Student: The target is an EfeO-type cupredoxin-like domain-containing protein from Tateyamaria: MQRMMQIGAVLATLTTATAVSAAEHEILILPDAYFPSILYIDDGDTVIFVNLTESDHNIVAKNGKWAVGPIGPNSTHSMVVEKGTQTTFYDADVVSEEDGTFLVEGKMSFGEAPLD

The starting antibody Fv, numbered sequentially along each chain, is: VH: QVQLQQSGPRLVRPSQTLSLTCAISGDSIDDDSEFWSWIRQSPSRGLEWLGRTNYDSRWYNEYAVSVKSRITVNPDTSRNQFTLQLNSVTPEDTALYYCARGHGKSGGGGFDYWGQGTLVTVSS VL: QSALTQPASVSGSPGQSITISCTGTSSDVGYANYVTWYQQHPDKAPKVLLLYVNKRPSGVSSRFSGSKSGNTASLTISGLQAEDQADYHCSSLASSGTYVFGGGTKLTVL

The predicted pose of the binder on its target:
């Protein structure tokens, strides 16, 4: 069903843009963990790292293609995530005294969180 | 007890493809904690990282800019190995070639296990 | 030329301390703490000495220590011993996700 009307009045063209809001998510930096340990995100979202500890922390991607920090005590840093962003990351300041590997791991996941 | 065992030809003619294989024991090529790299060494350039493959839900590759147009690194899960293919070689590609494992939990920069090395000569 | 600058050679007497520098850019050494040091004896593959600037794997002597300031990392070897005579290499992960090496430093123990 189509109907065409012509009106000889002055028309203000309203362009309605559907805003696709990028979400913001927080990851808390704790002395020996991230909270949440797995963050669920969408393409274009912002991830905010919030340092709740008394020391500087650096966050490094598993593949080395991004890093955030140093993040001072009670400070934050944010990053935008896209499809293709490395989603596994580590606390570069919490390392094994035996072999120098990172002891704290966090993950992001594109998709919906599991129920329960 | 991780061991990397290399194989492949030691003489390659200019313009041909250099192919090397690295067989892994004591670990799996699809261990998502690790990166698998090729590194070469020559008197004129020293150590030079060429590229890597890694598994993280799917296979990824990263290559050095200097060789990116000519290099392929392929995993083979059935044989637990990975290969280097370097196309269109010149005498400047003459080097000692190593495969190496990089720590995923150290940002992939600590090459802790190395193959025995293969000296490849590119000459007519 | 190598991407990271190291002195071509250094020397020291037994019992002395020496330091080897590794200078890069803000995109590699200055990007993050992804600096690794290797020791290489003749006819052998490099062996990791330090990870993440200053982290020593199990089995590496405490005589090896590391530091970083800005775009320059340093390896210090204290109490030099004859077996320390070797080539020393630095490497860095770059922000591009690639690795770069220094040109290497030959250490002679006098």
């Amino acid at each position: 069903m189509q109907r065409m009307m012509q009106i000889g009045a002055v028309l203000a063209t309203l362009t309605t843009a559907t805003a696709v809001s990028a979400a913001e998510h927080e990851i808390l930096i704790l002395p020996d963990a991230y909270f949440p340990s797995i963050l669920y995100i969408d393409d274009g979202d912002t991830v905010i790292f919030v340092n709740l500890t008394e020391s500087d922390h650096n966050i490094v991607a598993k593949n080395g293609k991004w890093a955030v920090g140093p993040i001072g005590p009670n400070s934050t840093h944010s990053m935008v995530v896209e499809k293709g962003t490395q989603t596994t990351f580590y606390d570069a300041d919490v390392v094994s005294e035996e072999d120098g590997t990172f002891l704290v791991e966090g993950k992001m996941s594109f998709g919906e969180a599991p129920l329960d | 007890q991780v061991q990397l065992q290399q194989s492949g030809p030691r003489l390659v003619r200019p313009s041909q493809t250099l192919s090397l294989t690295c067989a892994i024991s004591g670990d799996s090529i699809d261990d998502d904690s690790e990166f698998w790299s090729w590194i070469r060494q020559s008197p004129s350039r020293g150590l030079e990282w060429l590229g890597r493959t890694n598994y993280d839900s799917r296979w990824y590759n990263e290559y050095a800019v200097s060789v990116k147009s000519r290099i392929t690194v392929n995993p083979d899960t059935s044989r637990n190995q990975f290969t280097l293919q370097l196309n269109s070689v010149t005498p400047e590609d003459t080097a000692l070639y190593y495969c190496a494992r990089g720590h995923g939990k150290s940002g992939g920069g600590g090459f802790d296990y190395w193959g025995q090395g293969t000296l490849v000569t590119v000459s007519s | 030329q190598s991407a990271l600058t190291q002195p071509a050679s250094v020397s020291g007497s037994p019992g002395q301390s020496i330091t080897i520098s590794c200078t890069g850019t803000s995109s590699d050494v200055g990007y993050a703490n992804y600096v690794t040091w290797y020791q290489q004896h003749p006819d052998k593959a490099p062996k990791v000495l330090l990870l993440y600037v200053n982290k020593r794997p199990s089995g590496v002597s405490s005589r090896f220590s590391g530091s970083k300031s800005g775009n320059t990392a340093s390896l210090t070897i204290s109490g030099l011993q004859a077996e320390d005579q070797a080539d020393y290499h630095c490497s860095s992960l770059a922000s591009s996700g690639t690795y770069v090496f220094g040109g290497g430093t030959k250490l002679t123990v006098l």

All structures and binding effects here are computed rather than measured.

Is light L93M+S95H tolerated without loss of predicted affinity?

Tutor: No, predicted affinity drops. Light Met93 adds target Asn63 to leucine's contact with Gly64, while light His95, like serine, only grazes the target. Heavy Lys105 loses its packing against target Thr101, which may contribute.

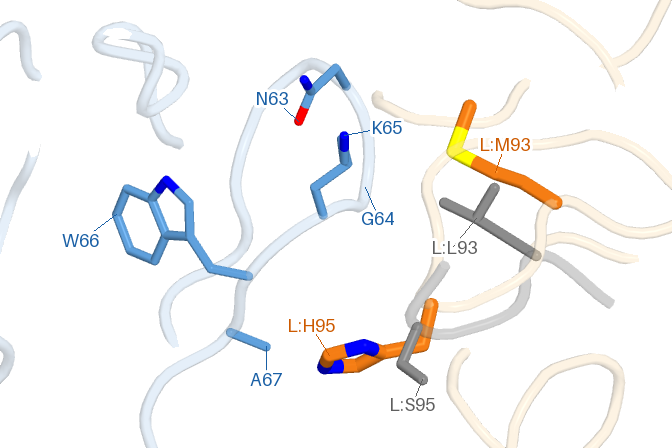
Light L93M+S95H near target Asn63 to Ala67, with old side chains gray, new ones orange and target residues blue. Throughout, dashed lines are the polar contacts of just the one model drawn; the description keeps to bonds found in a majority of the models.

Student: What's the likely effect of heavy K105F+G107E?

Tutor: Likely a large loss in binding, with no reliable pose. In the reference, heavy Lys105 rests against target Tyr90 and Thr101 and pairs backbones with Phe102, while heavy Gly107 makes little contact. Either mutation could be responsible.

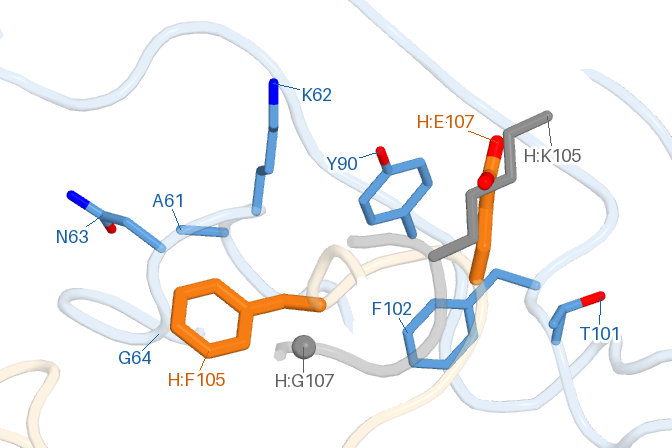
Heavy K105F+G107E overlaid on the reference pose, near target Lys62, Tyr90 and Phe102.

Student: What happens to binding with heavy D56N+S106D?

Tutor: It is predicted to get much weaker, and the pose is uncertain. Heavy Ser106 hardly touches the target, but heavy Asp56 forms a salt bridge with target Lys62 that neutral asparagine cannot keep.

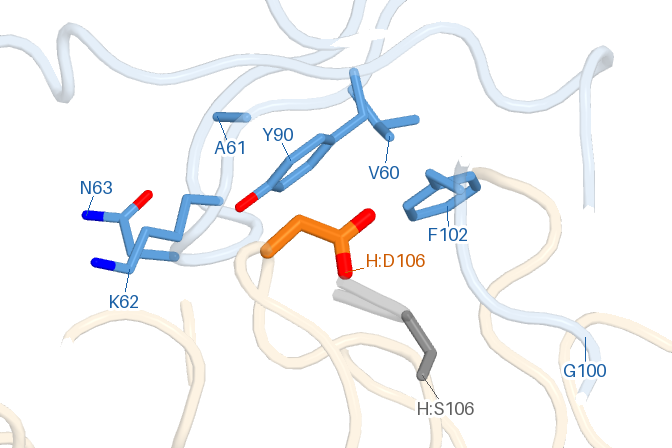
Heavy S106D overlaid on the reference pose, near target Gly100 and Phe102.

Student: Is heavy F35Y + light Y34F worth synthesizing if my goal is better predicted binding?

Tutor: No, it probably binds far worse, and no dependable pose emerges. Heavy Phe35, which lies against target Lys62 and Asn63, gains a hydroxyl. Light Tyr34, which hydrogen-bonds to the target's Ala61 backbone, loses one.

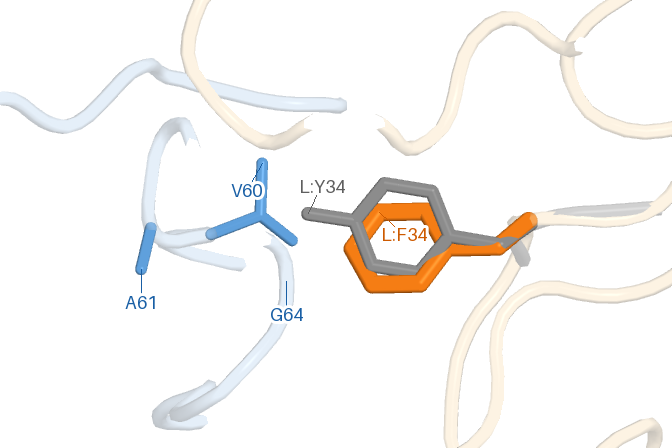
Light Y34F overlaid on the reference pose, near target Val60, Ala61 and Gly64.

Student: I only have budget for variants predicted to improve binding. Does light K55G+L93F qualify?

Tutor: It doesn't; predicted binding falls sharply, without a trustworthy pose. Glycine removes the light Lys55 side chain beside target Val95 and Gly100, and phenylalanine may crowd target Gly64 where light Leu93 fits.

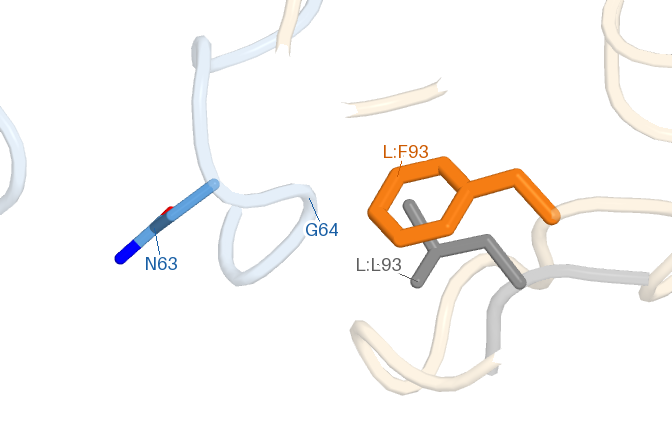
Light L93F beside target Asn63 and Gly64.

Student: Is heavy G104F + light A94L tolerated without loss of modelled affinity?

Tutor: Yes, predicted affinity even improves greatly, making this the reference. In CDR-H3, heavy Phe104 packs against target Lys62, which glycine only skims, and heavy Lys105 gains a salt bridge to target Glu105. Heavy Phe35 loses its packing, and heavy Asp56 its bond to target Gln86. Light 94 stays marginal, so the new ring plausibly matters more, though no variant isolates it.

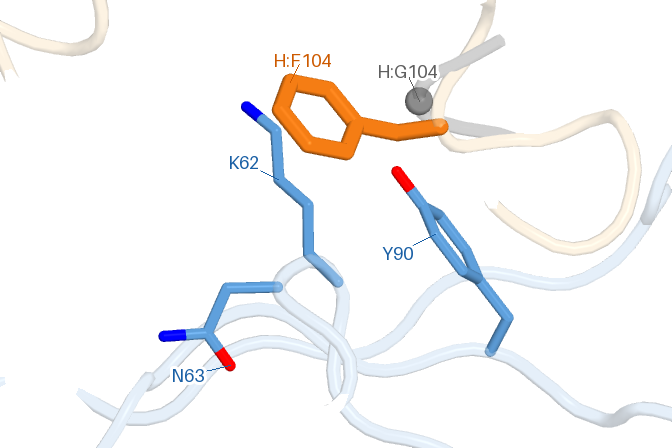
Heavy G104F among target Lys62, Asn63 and Tyr90.

Student: What's the likely effect of heavy N54Y + light K55S?

Tutor: Likely a gain, and both mutations carry forward. Heavy Tyr54 just reaches target Asn63, where asparagine has no steady contact. Light Ser55 keeps target Gly100 but releases Val95. The benefit may be indirect: heavy Arg52 gains a bond to the target's Asn63 backbone, although light Tyr31 loses some packing.

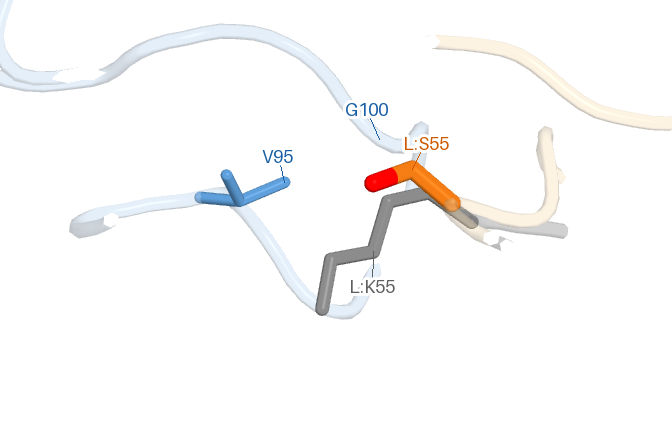
Light K55S beside target Val95 and Gly100.

Student: What happens if we go with heavy Y54Q + light S96Y?

Tutor: Modelled binding gets much weaker. Before and after, these positions merely brush target Asn63 and Lys65, respectively. Packing on target Gly64 and Gly100 thins elsewhere, but the contacts hardly explain so large a drop.

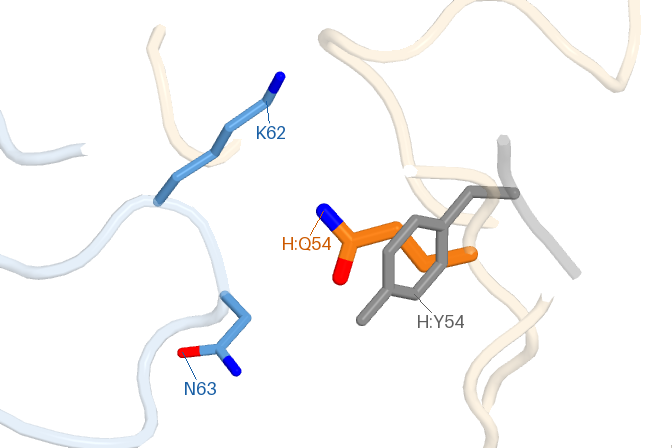
Heavy Y54Q beside target Lys62 and Asn63.

Student: Is heavy D56N+K105V worth synthesizing?

Tutor: No, it probably binds far worse, and its placement is unreliable. Heavy Asp56 pairs with target Lys62, and heavy Lys105 with target Glu105, so losing these complementary charges is a plausible cause.

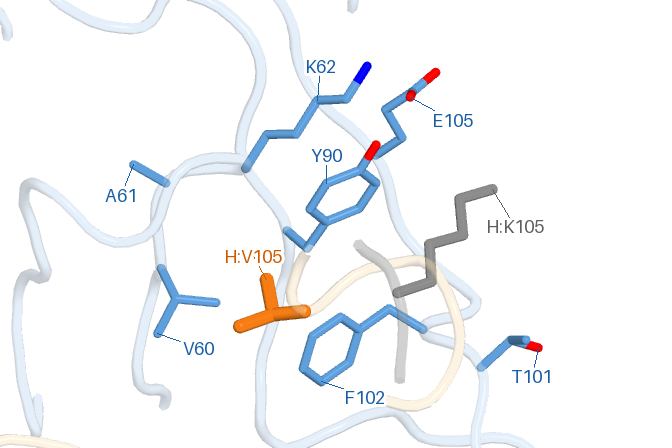
Heavy K105V near target Tyr90, Phe102 and Glu105.

Student: Does heavy F104L + light S55D qualify for my budget?

Tutor: It doesn't; computed binding goes down steeply. In this reference, heavy Phe104 spans target Lys62, Asn63 and Tyr90, whereas leucine keeps only Lys62. Light Asp55 loses serine's contact with target Gly100, perhaps repelled by that loop's Glu98 and Asp99.

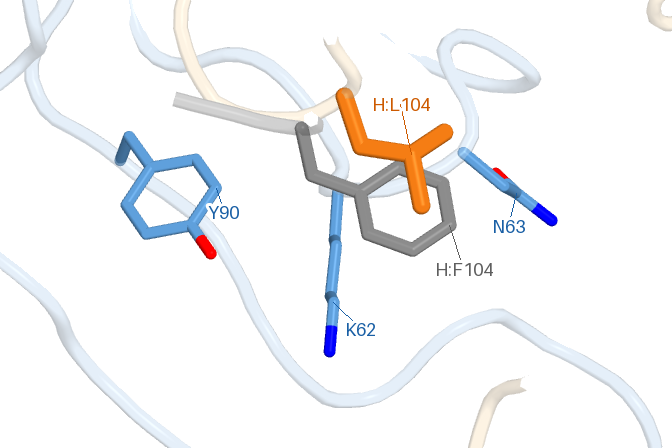
Heavy F104L among target Lys62, Asn63 and Tyr90.

Student: Is heavy K105G + light S96F tolerated?

Tutor: No, much of the predicted affinity is lost. Heavy Gly105 keeps the backbone bond to target Phe102 but gives up Tyr90 and Glu105, suggesting that lysine's side chain matters. Light Phe96, like serine, stays peripheral.

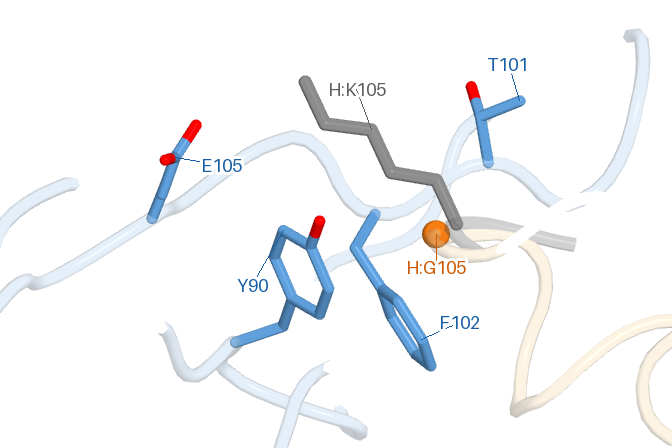
Heavy K105G near target Tyr90, Phe102 and Glu105.

Student: What's the likely effect of heavy D32Q+Y54T?

Tutor: Likely a large loss. Heavy Gln32 retains the backbone hydrogen bond with target Lys62, heavy Thr54 loses tyrosine's faint contact with target Asn63, and heavy Glu62 stops packing against target Lys65. These small changes leave the size of the loss unexplained.

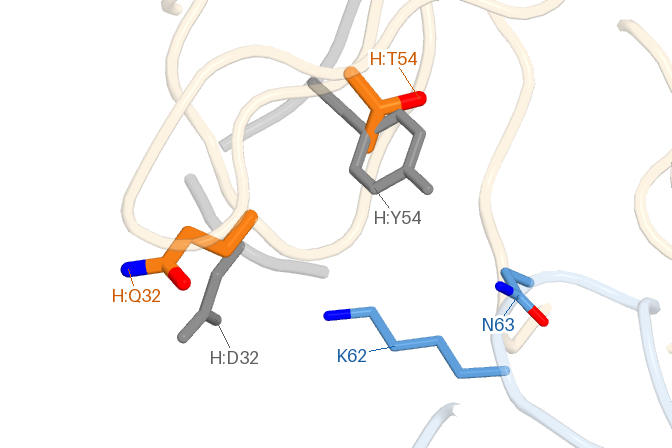
Heavy D32Q+Y54T beside target Lys62 and Asn63.

Student: What happens with heavy F104Y + light G97W?

Tutor: Binding is expected to weaken greatly. Heavy Tyr104 keeps target Lys62 and Asn63 but loses Tyr90. Unlike glycine, light Trp97 presses against target Gly64, Lys65 and Trp66, yet light Tyr31 loses its bonds to that stretch of backbone. The added bulk may displace them.

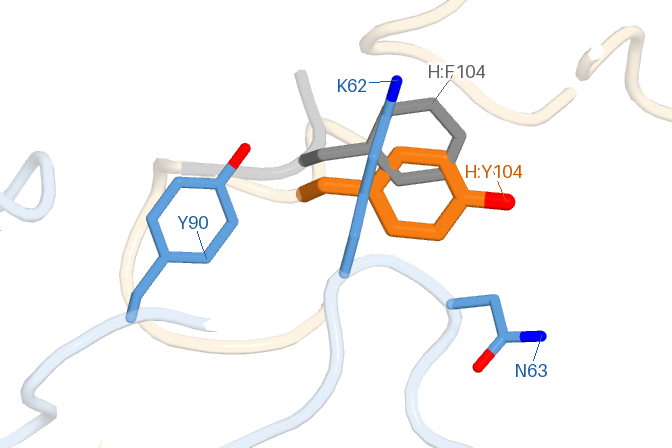
Heavy F104Y among target Lys62, Asn63 and Tyr90.

Student: Is heavy D56G + light P57L worth making, judging by its predicted affinity?

Tutor: No, it probably binds far worse. Heavy Gly56 gives up the salt bridge to target Lys62, while light Leu57, like proline, only skirts target Glu98 and Asp99. The missing bridge is the likelier cause.

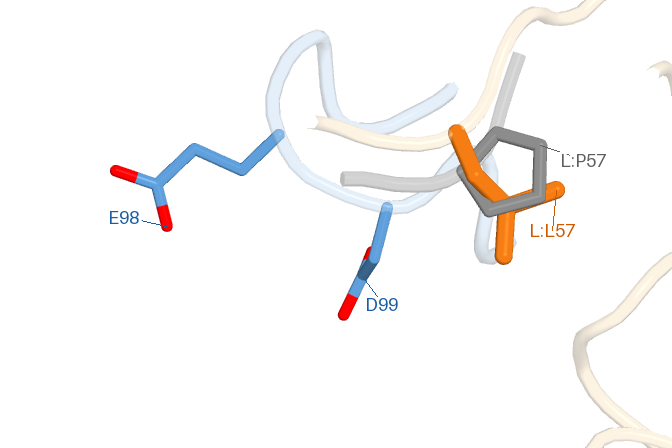
Light P57L beside target Glu98 and Asp99.

Student: Does heavy G108A + light Y34F earn a place in my budget?

Tutor: It does; predicted binding goes up, and this becomes the reference. Heavy Ala108 packs against target Asn63, where glycine only grazes target Phe102. Heavy Tyr54 now hydrogen-bonds to that asparagine, and heavy Asp56 regains target Gln86, though the salt bridge to target Glu105 goes. Light Phe34 still covers target Val60 and Gly64 without the Ala61 bond. The earlier loss with light Y34F may therefore reflect heavy F35Y or the different background.

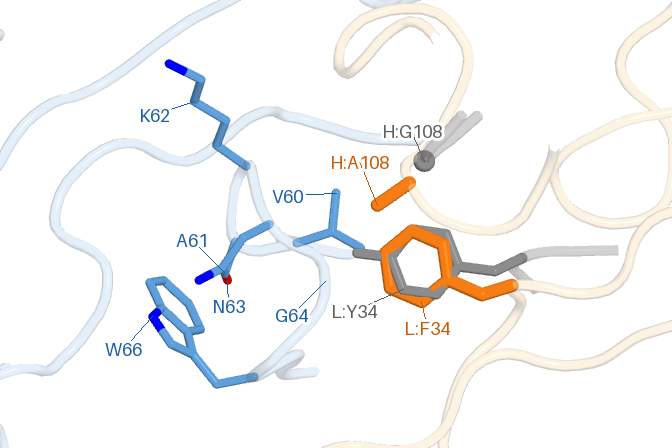
Heavy G108A + light Y34F near target Val60, Ala61, Asn63 and Gly64.

Student: Is heavy F104H + light L93N tolerated without loss of computed affinity?

Tutor: No, predicted affinity drops sharply. Heavy His104 keeps target Lys62 but trades Asn63 for Tyr90, and light Asn93 swaps packing on target Gly64 for a bond to its backbone. Target Asn63 also loses its hydrogen bond with heavy Tyr54 and its contact with heavy Ala108, suggesting a looser fit around this loop.

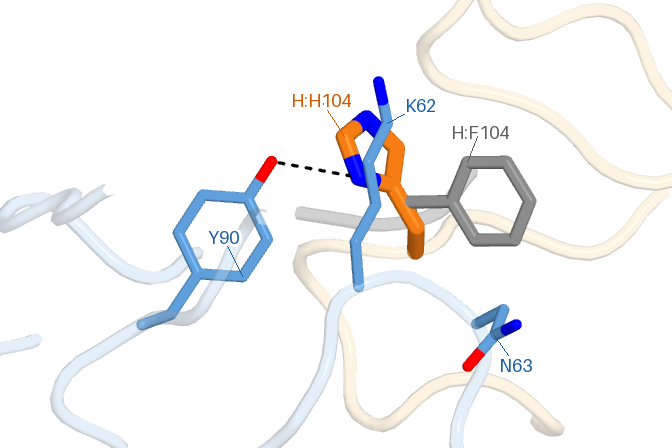
Heavy F104H among target Lys62, Asn63 and Tyr90.

Student: Which design is best overall?

Tutor: The one carrying heavy N54Y+G104F+G108A and light Y34F+K55S+A94L, predicted to bind far better than the start, with a confidently modelled interface: VH: QVQLQQSGPRLVRPSQTLSLTCAISGDSIDDDSEFWSWIRQSPSRGLEWLGRTYYDSRWYNEYAVSVKSRITVNPDTSRNQFTLQLNSVTPEDTALYYCARGHFKSGAGGFDYWGQGTLVTVSS VL: QSALTQPASVSGSPGQSITISCTGTSSDVGYANFVTWYQQHPDKAPKVLLLYVNSRPSGVSSRFSGSKSGNTASLTISGLQAEDQADYHCSSLLSSGTYVFGGGTKLTVL

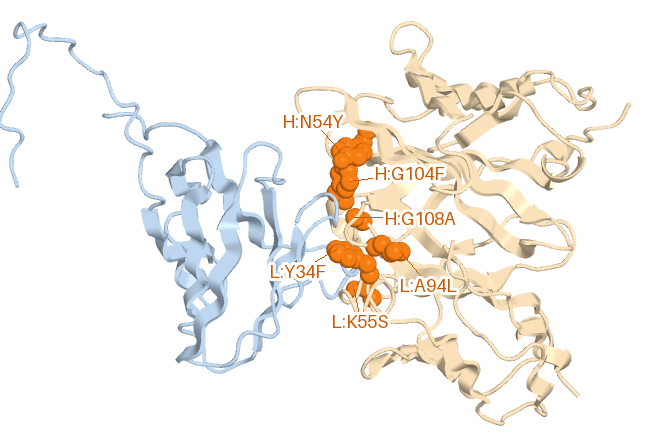
The final complex, with the target pale blue, the binder pale orange and side chains that differ from the start as orange spheres.

Student: What does this target want from a binder?

Tutor: The predictions favor enclosing its Lys62 to Lys65 loop. Acidic heavy Asp56 and Glu62 meet the two lysines, while heavy Phe104, Tyr54 and small Ala108 surround target Asn63. Heavy Arg52 and light Tyr31 hydrogen-bond to the loop's backbone, and nonpolar light Phe34 and Leu93 cover target Gly64. Alongside, the long heavy Lys105 lies against target Tyr90, and aromatic light Tyr52 against target Phe102.

They disfavor neutralizing heavy Asp56, replacing heavy Tyr54, Phe104 or Lys105, and exchanging light Leu93 or adding large rings at light 95 to 97. Because the mutations come in pairs, each single-position preference remains an inference.